A leucine on a strand of the target, RNA 2',3'-cyclic phosphodiesterase from Phycisphaerales, lies beneath two helices of a 65-residue minibinder, in a site otherwise rich in arginine. All structures and outcomes here are computed predictions, and none has been measured at the bench.

Target sequence: MQRVMPGDQPRLRLFVAVYPPGDRVTMWCRTLAALSVPDYRLVPAEQVHLTLQFIGPTPVKELERVRESVARAAKGLSAFRLTPEAMIRLPERGRARLLAVRTDAPATLLELQRRLAQRLARSPRKDPGDRFLPHLTLCRFRPPTSLPDGTVPELVENESFEVDTIHLMKSTLHPDGAKHEVVDTVTLGT

Starting binder: MRRRRRGEPLTEEEFLDYVIEQFIDENENGMFSEREFLEVVLAQLDPDSPHYAALKRFMDYLDRQ

Co-folded model of the target and the binder:
């Protein structure tokens, strides 16, 4: 039995992201490895990223429109720095699904995210509590797990890193992990 | 580091959990259906794999709800 009706347009799962330096991921994962937490699945180091905007299922024929929208959202914006501020769990309450590094939110990051959402989000954010929270996921718990208060350490005095490119990414989910492929890269101004 | 070795496939149940967790993450600000997301994932799996069969059964179950 065929899985999909004939004639369906092939679709990609797309998102826009920035990537940290590999040495930062190494440092953050060292902090993570010292924690007393239940078993988790690490995000592959090269896949650790800060998502600016999920786009989701997109017909292949619309890919050029998406590429142009990403480029236009970035136009005129300069490179900026991100400062890691804390290791956090998400969701904030209840069983934890993941651990991540939260960063600051410099004005350029927020403006870039706002423009990407305006052009590419399928719907606007629904309420004030649903704001953009910049973070880089390091691991996921399977299943979601209880974490005692105080389990996740605060990151104190973390060195900032430069963001001078953003990437349009596609993701394919396989039983042995996600595959991320760069569809386009946009360089921010100096 | 007490993680599953890279390259070892997820079980069918683990894969379904993983797919659903990715849907939750990706649908934060978008309004696409769970069905639409699952269809894209299904289309990219080996049709002969047990993971394809498991996801297809899950999708059929959802269609009956």
């Amino acid at each position: 039995m065929q899985r999909v009706m004939p004639g369906d347009q092939p679709r990609l799962r797309l998102f826009v992201a920035v990537y940290p330096p590999g040495d930062r991921v190494t440092m953050w994962c060292r902090t993570l490895a010292a924690l007393s937490v239940p078993d988790y699945r690490l995000v592959p180091a090269e896949q650790v990223h800060l998502t600016l905007q999920f786009i989701g299922p997109t017909p292949v024929k619309e890919l050029e429109r998406v590429r142009e929208s990403v480029a236009r959202a970035a136009k005129g914006l300069s490179a900026f720095r991100l400062t890691p501020e804390a290791m956090i769990r998400l969701p904030e309450r209840g069983r934890a699904r993941l651990l991540a590094v939260r960063t600051d939110a410099p004005a350029t990051l927020l403006e870039l995210q706002r423009r990407l959402a305006q052009r590419l989000a399928r719907s606007p954010r629904k309420d004030p509590g649903d704001r953009f929270l910049p973070h880089l996921t390091l691991c996921r718990f399977r299943p979601p797990t209880s974490l005692p208060d105080g389990t996740v350490p605060e990151l104190v005095e973390n060195e900032s890193f430069e963001v001078d490119t953003i990437h349009l990414m596609k993701s394919t989910l396989h039983p042995d992990g996600a595959k991320h492929e760069v569809v386009d890269t946009v360089t921010l101004g100096t | 580091m007490r993680r599953r070795r890279r390259g070892e496939p997820l079980t069918e149940e683990e894969f379904l959990d993983y797919v659903i967790e990715q849907f939750i993450d990706e649908n934060e600000n978008g309004m696409f259906s769970e069905r639409e997301f699952l269809e894209v994932v299904l289309a990219q799996l080996d049709p002969d794999s047990p993971h394809y069969a498991a996801l297809k059964r899950f999708m059929d179950y959802l269609d009956r709800q």

That leucine is Leu173, and the binder covers it with Tyr18, Val19 and Gln22 from helix 1 and Phe37 and Val41 from helix 2. Nearby, binder Leu10, Phe15 and His51 gather around target Pro175. Acidic binder side chains pair with the target's arginines, including Arg11, Arg13, Arg122 and Arg140. Each variant is made from the running best and compared with it, beginning with this design.

E26R+L42A ranks far worse than the start. Binder Glu26, on helix 1, forms a salt bridge with target Arg13 and rests against Phe54, while Leu42, on helix 2, makes no lasting target contact. The variant cannot be placed reliably on the target. Setting arginine against arginine is a plausible cause, though the two swaps are not tested separately.

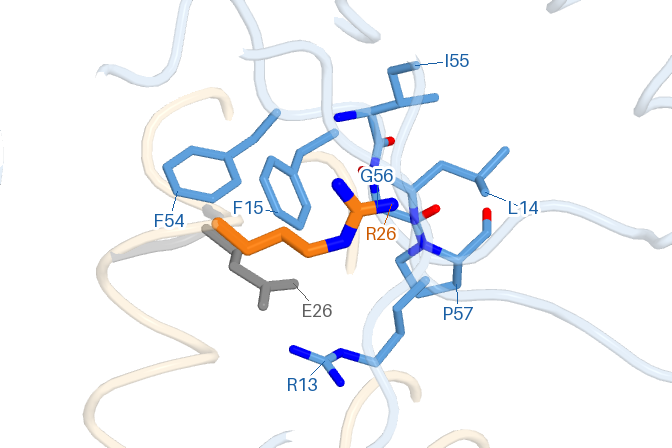
E26R is laid onto the earlier design's pose, with the old side chain gray, the new one orange, and target residues including Arg13 and Phe54 blue. Each close-up shows one of several predicted models, with close polar atoms joined by dashes; the description keeps to bonds found in a majority of the models.

M31Q is predicted to bind better. In the loop between helices 1 and 2, binder Met31 only grazes target Arg122 and Ser123. Gln31 lies against Ala121 and hydrogen-bonds to the backbone of Arg122, so an amide seems to suit this target loop better than a nonpolar tip. Elsewhere, binder Asp25 gains a salt bridge with target Arg97. This variant becomes the running best.

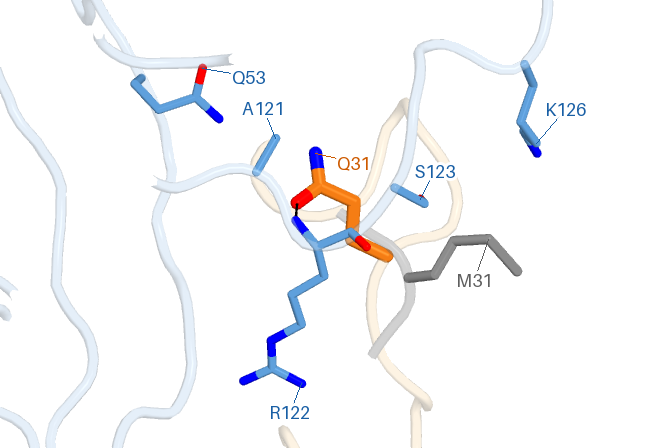
M31Q is shown beside target Ala121, Arg122 and Ser123.

E28L is expected to hurt, and is dropped. Binder Glu28, in the same loop, pairs with target Arg125 in the starting design but has no steady partner in the running best, and Leu28 finds none either. The contacts do not explain the loss, although a negative charge may be useful near so basic a surface.

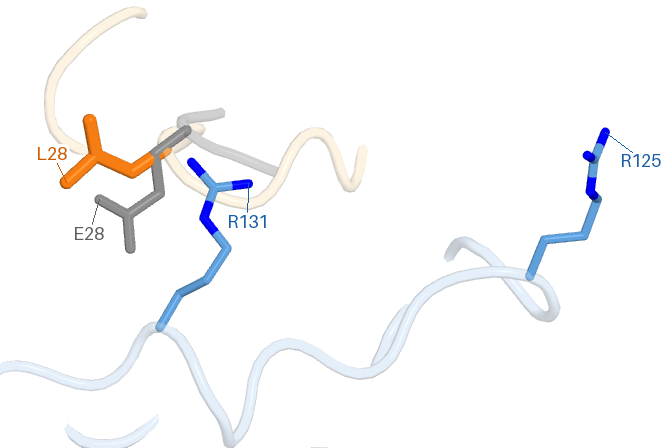
E28L appears with target Arg125 and Arg131.

Y18F is computed to be favorable. On helix 1, binder Tyr18 leans on target Arg142 and Leu173 and hydrogen-bonds to the backbone of Ala178. Phe18 gives up that bond and settles against Leu173, Gly177 and Ala178. The fit of a plain ring on this small nonpolar patch apparently outweighs the lost hydroxyl. The swap joins M31Q in the running best.

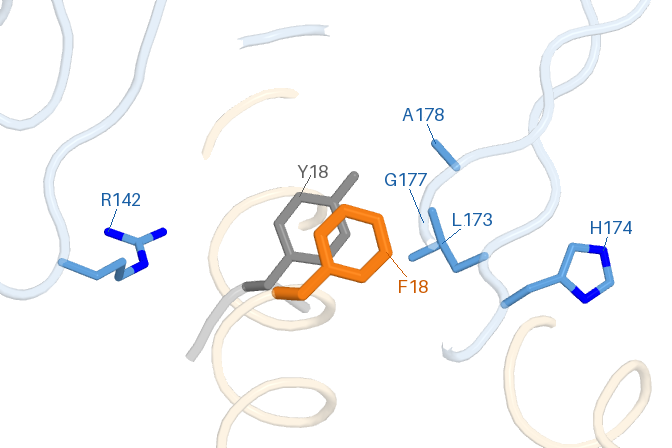
Y18F is drawn among target Arg142, Leu173, Gly177 and Ala178.

V19M is predicted to diminish binding. Both valine and methionine at this helix 1 position touch target Leu173. Elsewhere, binder Asp17 comes against target Arg142, while binder Phe32 loses its contact with Arg122. The longer, more flexible side chain may shift how the binder sits, and Val19 stays.

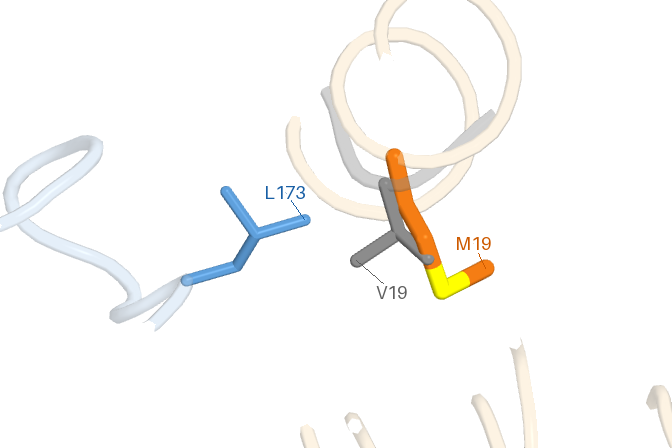
V19M is shown next to target Leu173.

P9A leaves the ranking about where it is. Proline and alanine in the binder's N-terminal loop both rest on target Pro175, which suggests that this contact does not need the binder's proline ring. Binder Asp17 again picks up target Arg142, with no evident benefit. The swap is not kept.

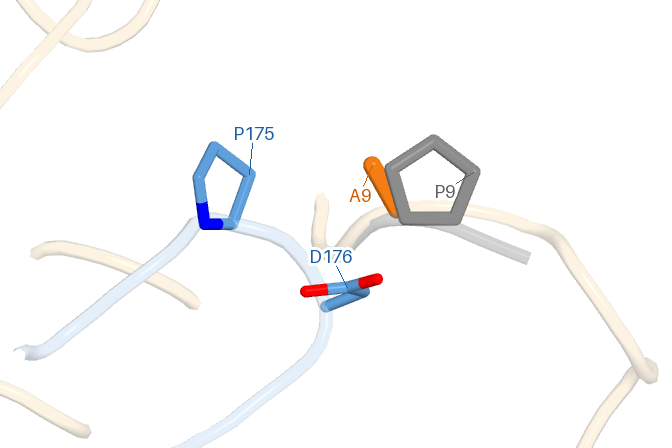
P9A appears beside target Pro175 and Asp176.

I24L+Q31D is computed to be roughly neutral. On helix 1, Leu24 skims target Arg97 much as Ile24 does. In the loop, Asp31 lies against target Arg122 but lacks the backbone hydrogen bond and the Ala121 contact of Gln31. A negative charge near arginine might make up for those losses, or the two swaps might offset each other. Neither is carried forward.

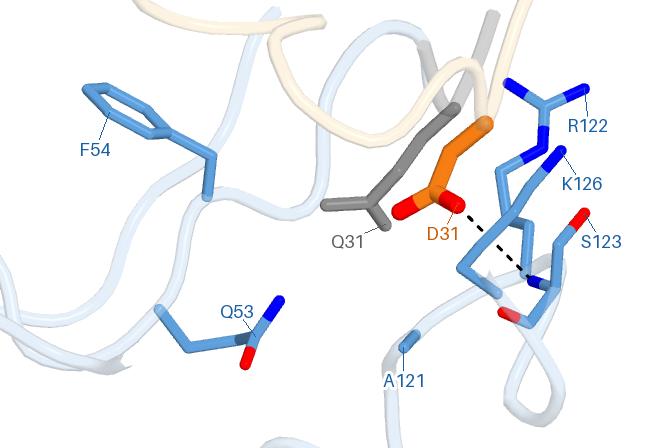
Q31D is drawn with target Ala121, Arg122, Ser123 and Lys126.

With Q22W, the binder is predicted to bind far worse. Gln22 sits on the face of helix 1 that meets target Leu173, and with tryptophan there, no dependable binding arrangement emerges. The large indole probably has too little room in this part of the interface. Gln22 is retained.

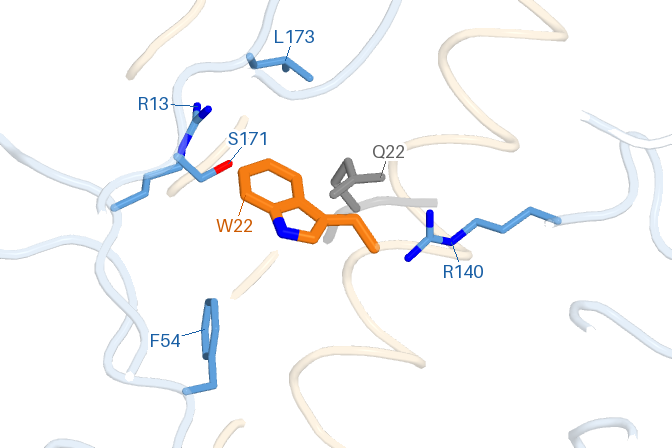
Q22W is shown among target Arg13, Phe54, Arg140 and Leu173.

H51Q ranks worse and is set aside. Binder His51, on helix 3, contacts target Pro175, and so does Gln51. A flat imidazole may cover the proline ring better than a flexible amide does, but the contacts themselves show no difference that accounts for the result.

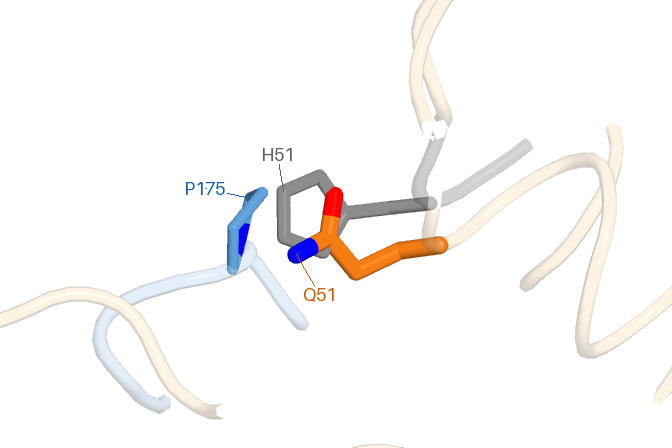
H51Q appears next to target Pro175.

D17W is expected neither to help nor to hurt. Binder Asp17, on helix 1, just brushes target Arg142, whereas Trp17 reaches Pro143 and Pro144. Binder Glu14 also gains a salt bridge with target Arg41, and binder Phe18 meets Arg142. Added contact at the edge of the site evidently need not improve a design, and the running best is unchanged.

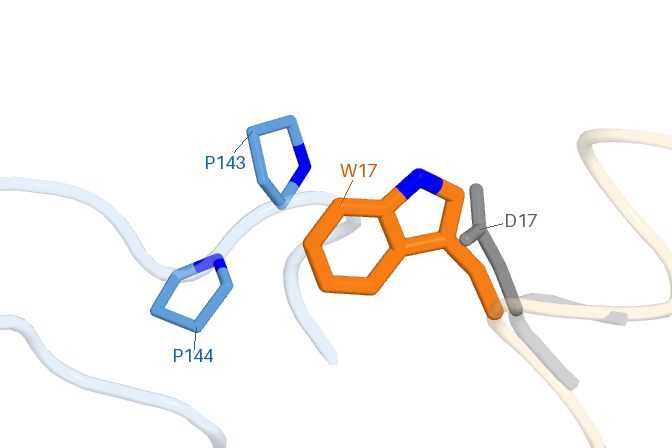
D17W is drawn beside target Pro143 and Pro144.

Q22K is computed to be strongly unfavorable. Where binder Gln22 rests on target Leu173, lysine leaves the placement of the whole binder uncertain. It would bring a positive charge close to target Arg13 and Arg140. Together with the tryptophan result, this suggests a position that tolerates neither much bulk nor positive charge, and glutamine stays.

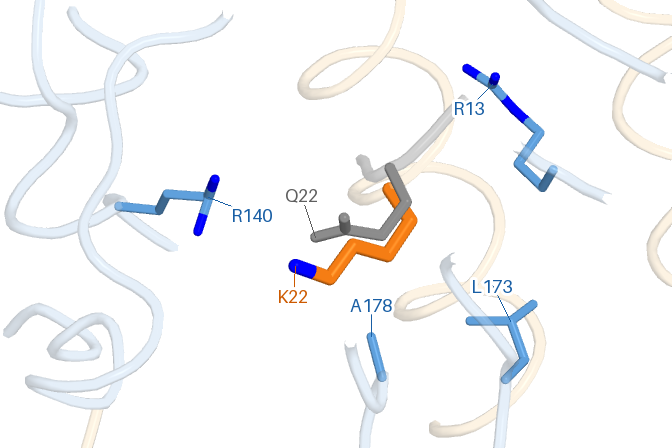
Q22K is shown with target Arg13, Arg140, Leu173 and Ala178.

E26L is predicted to diminish binding sharply, and is discarded. Leucine could in principle replace the contact of binder Glu26 with target Phe54, but it cannot form the salt bridge with Arg13, and the variant yields no trustworthy complex. This single swap shows that position 26 is sensitive by itself, even when no positive charge is introduced.

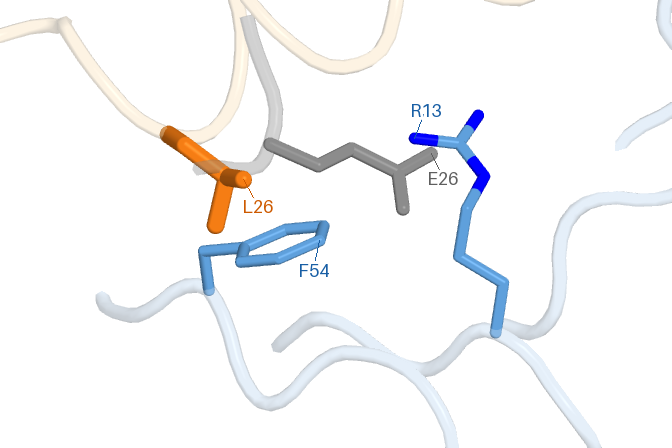
E26L appears with target Arg13 and Phe54.

Q44E ranks about level with the running best. On helix 2, glutamine and glutamate both lie against target Thr172, so the contact seems to depend on their shared shape more than on charge. Binder Met1 also comes to touch target Asp39. The swap is not adopted.

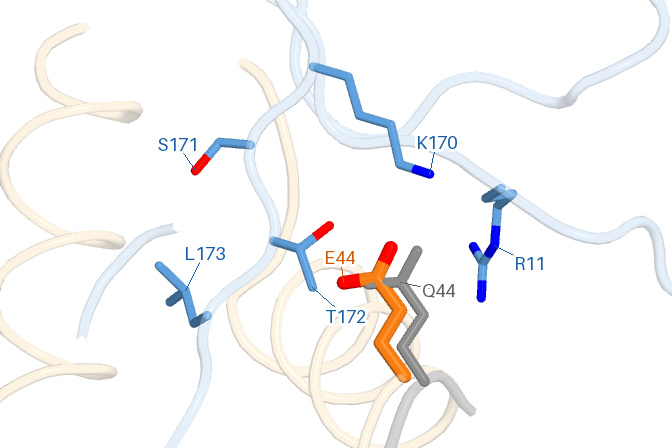
Q44E is drawn near target Arg11, Lys170 and Thr172.

E26F+N29Q is expected to hurt greatly. The pair removes the salt bridge from binder Glu26 to target Arg13 and lengthens loop residue Asn29, which lies along target Arg125 and hydrogen-bonds to it. The modelled complex is too uncertain to give new contacts. The leucine result makes position 26 the likelier cause, but the effect of N29Q alone is unknown. Both are dropped.

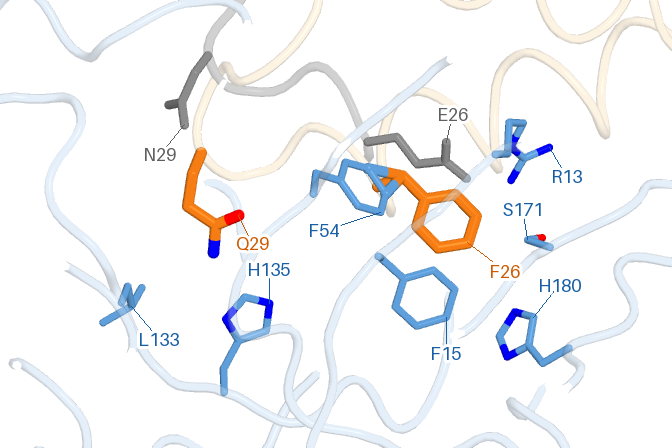
E26F+N29Q is shown with target residues including Arg13, Phe54 and His135.

E26I ranks far worse. Isoleucine offers a branched nonpolar surface where binder Glu26 meets target Arg13 and Phe54, and again the binder finds no well-defined seat. Every replacement tried here, whether basic, aliphatic or aromatic, removes the carboxylate, so the lost pairing with Arg13 is the simplest shared explanation. Glu26 remains.

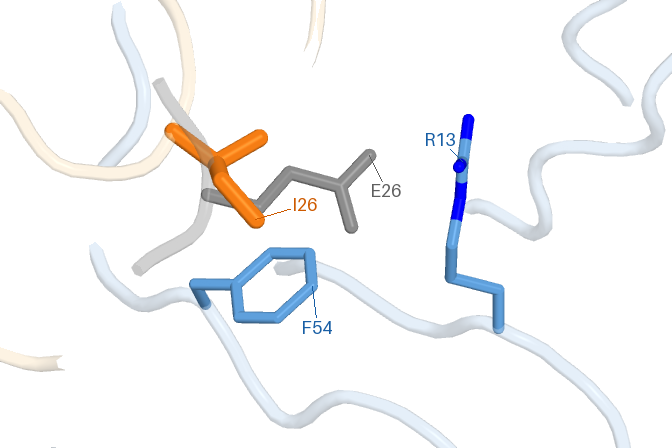
E26I is drawn beside target Arg13 and Phe54.

The F15A variant is predicted to bind much worse. Binder Phe15, on helix 1, spreads across target Leu173, His174 and Pro175, and with alanine the complex cannot be modelled with confidence. A methyl group presumably leaves that surface uncovered and may also loosen the binder's own packing. The ring is kept.

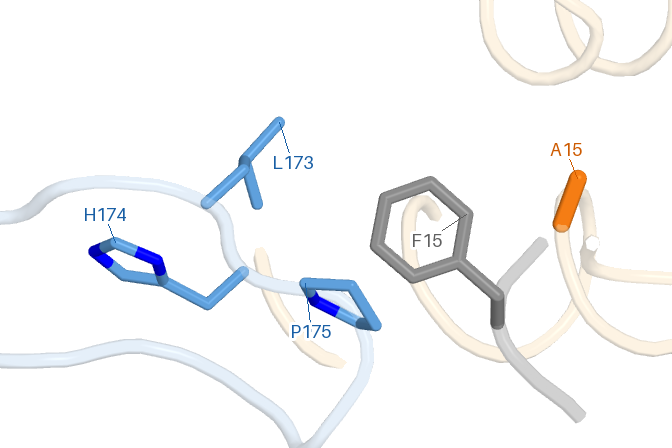
F15A appears with target Leu173, His174 and Pro175.

L10M+I24R is predicted to boost binding. In the N-terminal loop, Met10 keeps both the backbone-to-backbone hydrogen bond and the packing that Leu10 has with target Pro175. On helix 1, Arg24 lies against target Arg97, which Ile24 hardly reaches, although this brings like charges together. Binder Gln31 also gains a hydrogen bond to the backbone of target Ser123. Binder Glu21 and Asp25 both pair with Arg97 in this variant and may soften the repulsion. Neither swap can be credited alone, and both are carried forward.

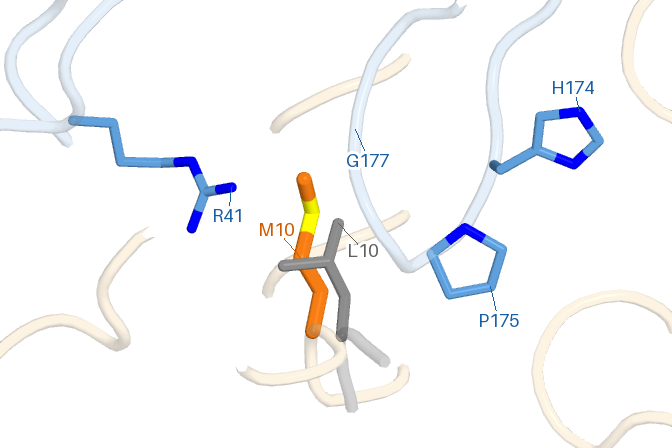
L10M is shown near target Arg41, His174, Pro175 and Gly177.

The best design overall is L10M+Y18F+I24R+M31Q. It ranks far better than the start, and its interface is predicted with confidence.

Final binder: MRRRRRGEPMTEEEFLDFVIEQFRDENENGQFSEREFLEVVLAQLDPDSPHYAALKRFMDYLDRQ

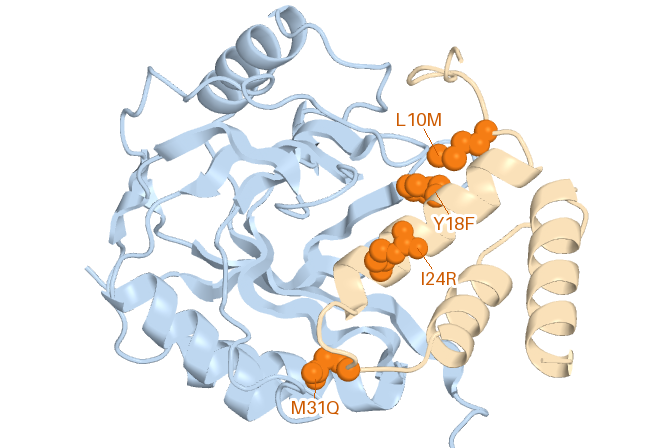
The whole final complex has the target in pale blue and the binder in pale orange, with side chains that differ from the start as orange spheres.

The predictions favor a binder that covers the target's Leu173 and Pro175 region with well-fitted, mostly nonpolar side chains and meets the surrounding arginines with acids. The clearest preferences on the binder are glutamate at 26 facing target Arg13, the large ring of phenylalanine at 15, and a neutral, moderately sized glutamine at 22. Phenylalanine is preferred to tyrosine at 18, compact valine to methionine at 19, and histidine to glutamine at 51. At 31, a polar side chain is favored, with glutamine able to bond to the backbone of the target loop. Met10 and Arg24 are supported only as a pair.

In the final model, binder Phe32, Phe37, Val40 and Val41 extend the nonpolar face, while Asp17, Glu21, Asp25, Glu36 and Glu39 supply salt bridges. Of these, only Asp17 is varied, with little effect. Swaps at 9 and 44 also change little. The predictions argue against losing the acid at 26, putting leucine in place of the acid at 28, placing bulk or positive charge at 22, and cutting away the ring at 15.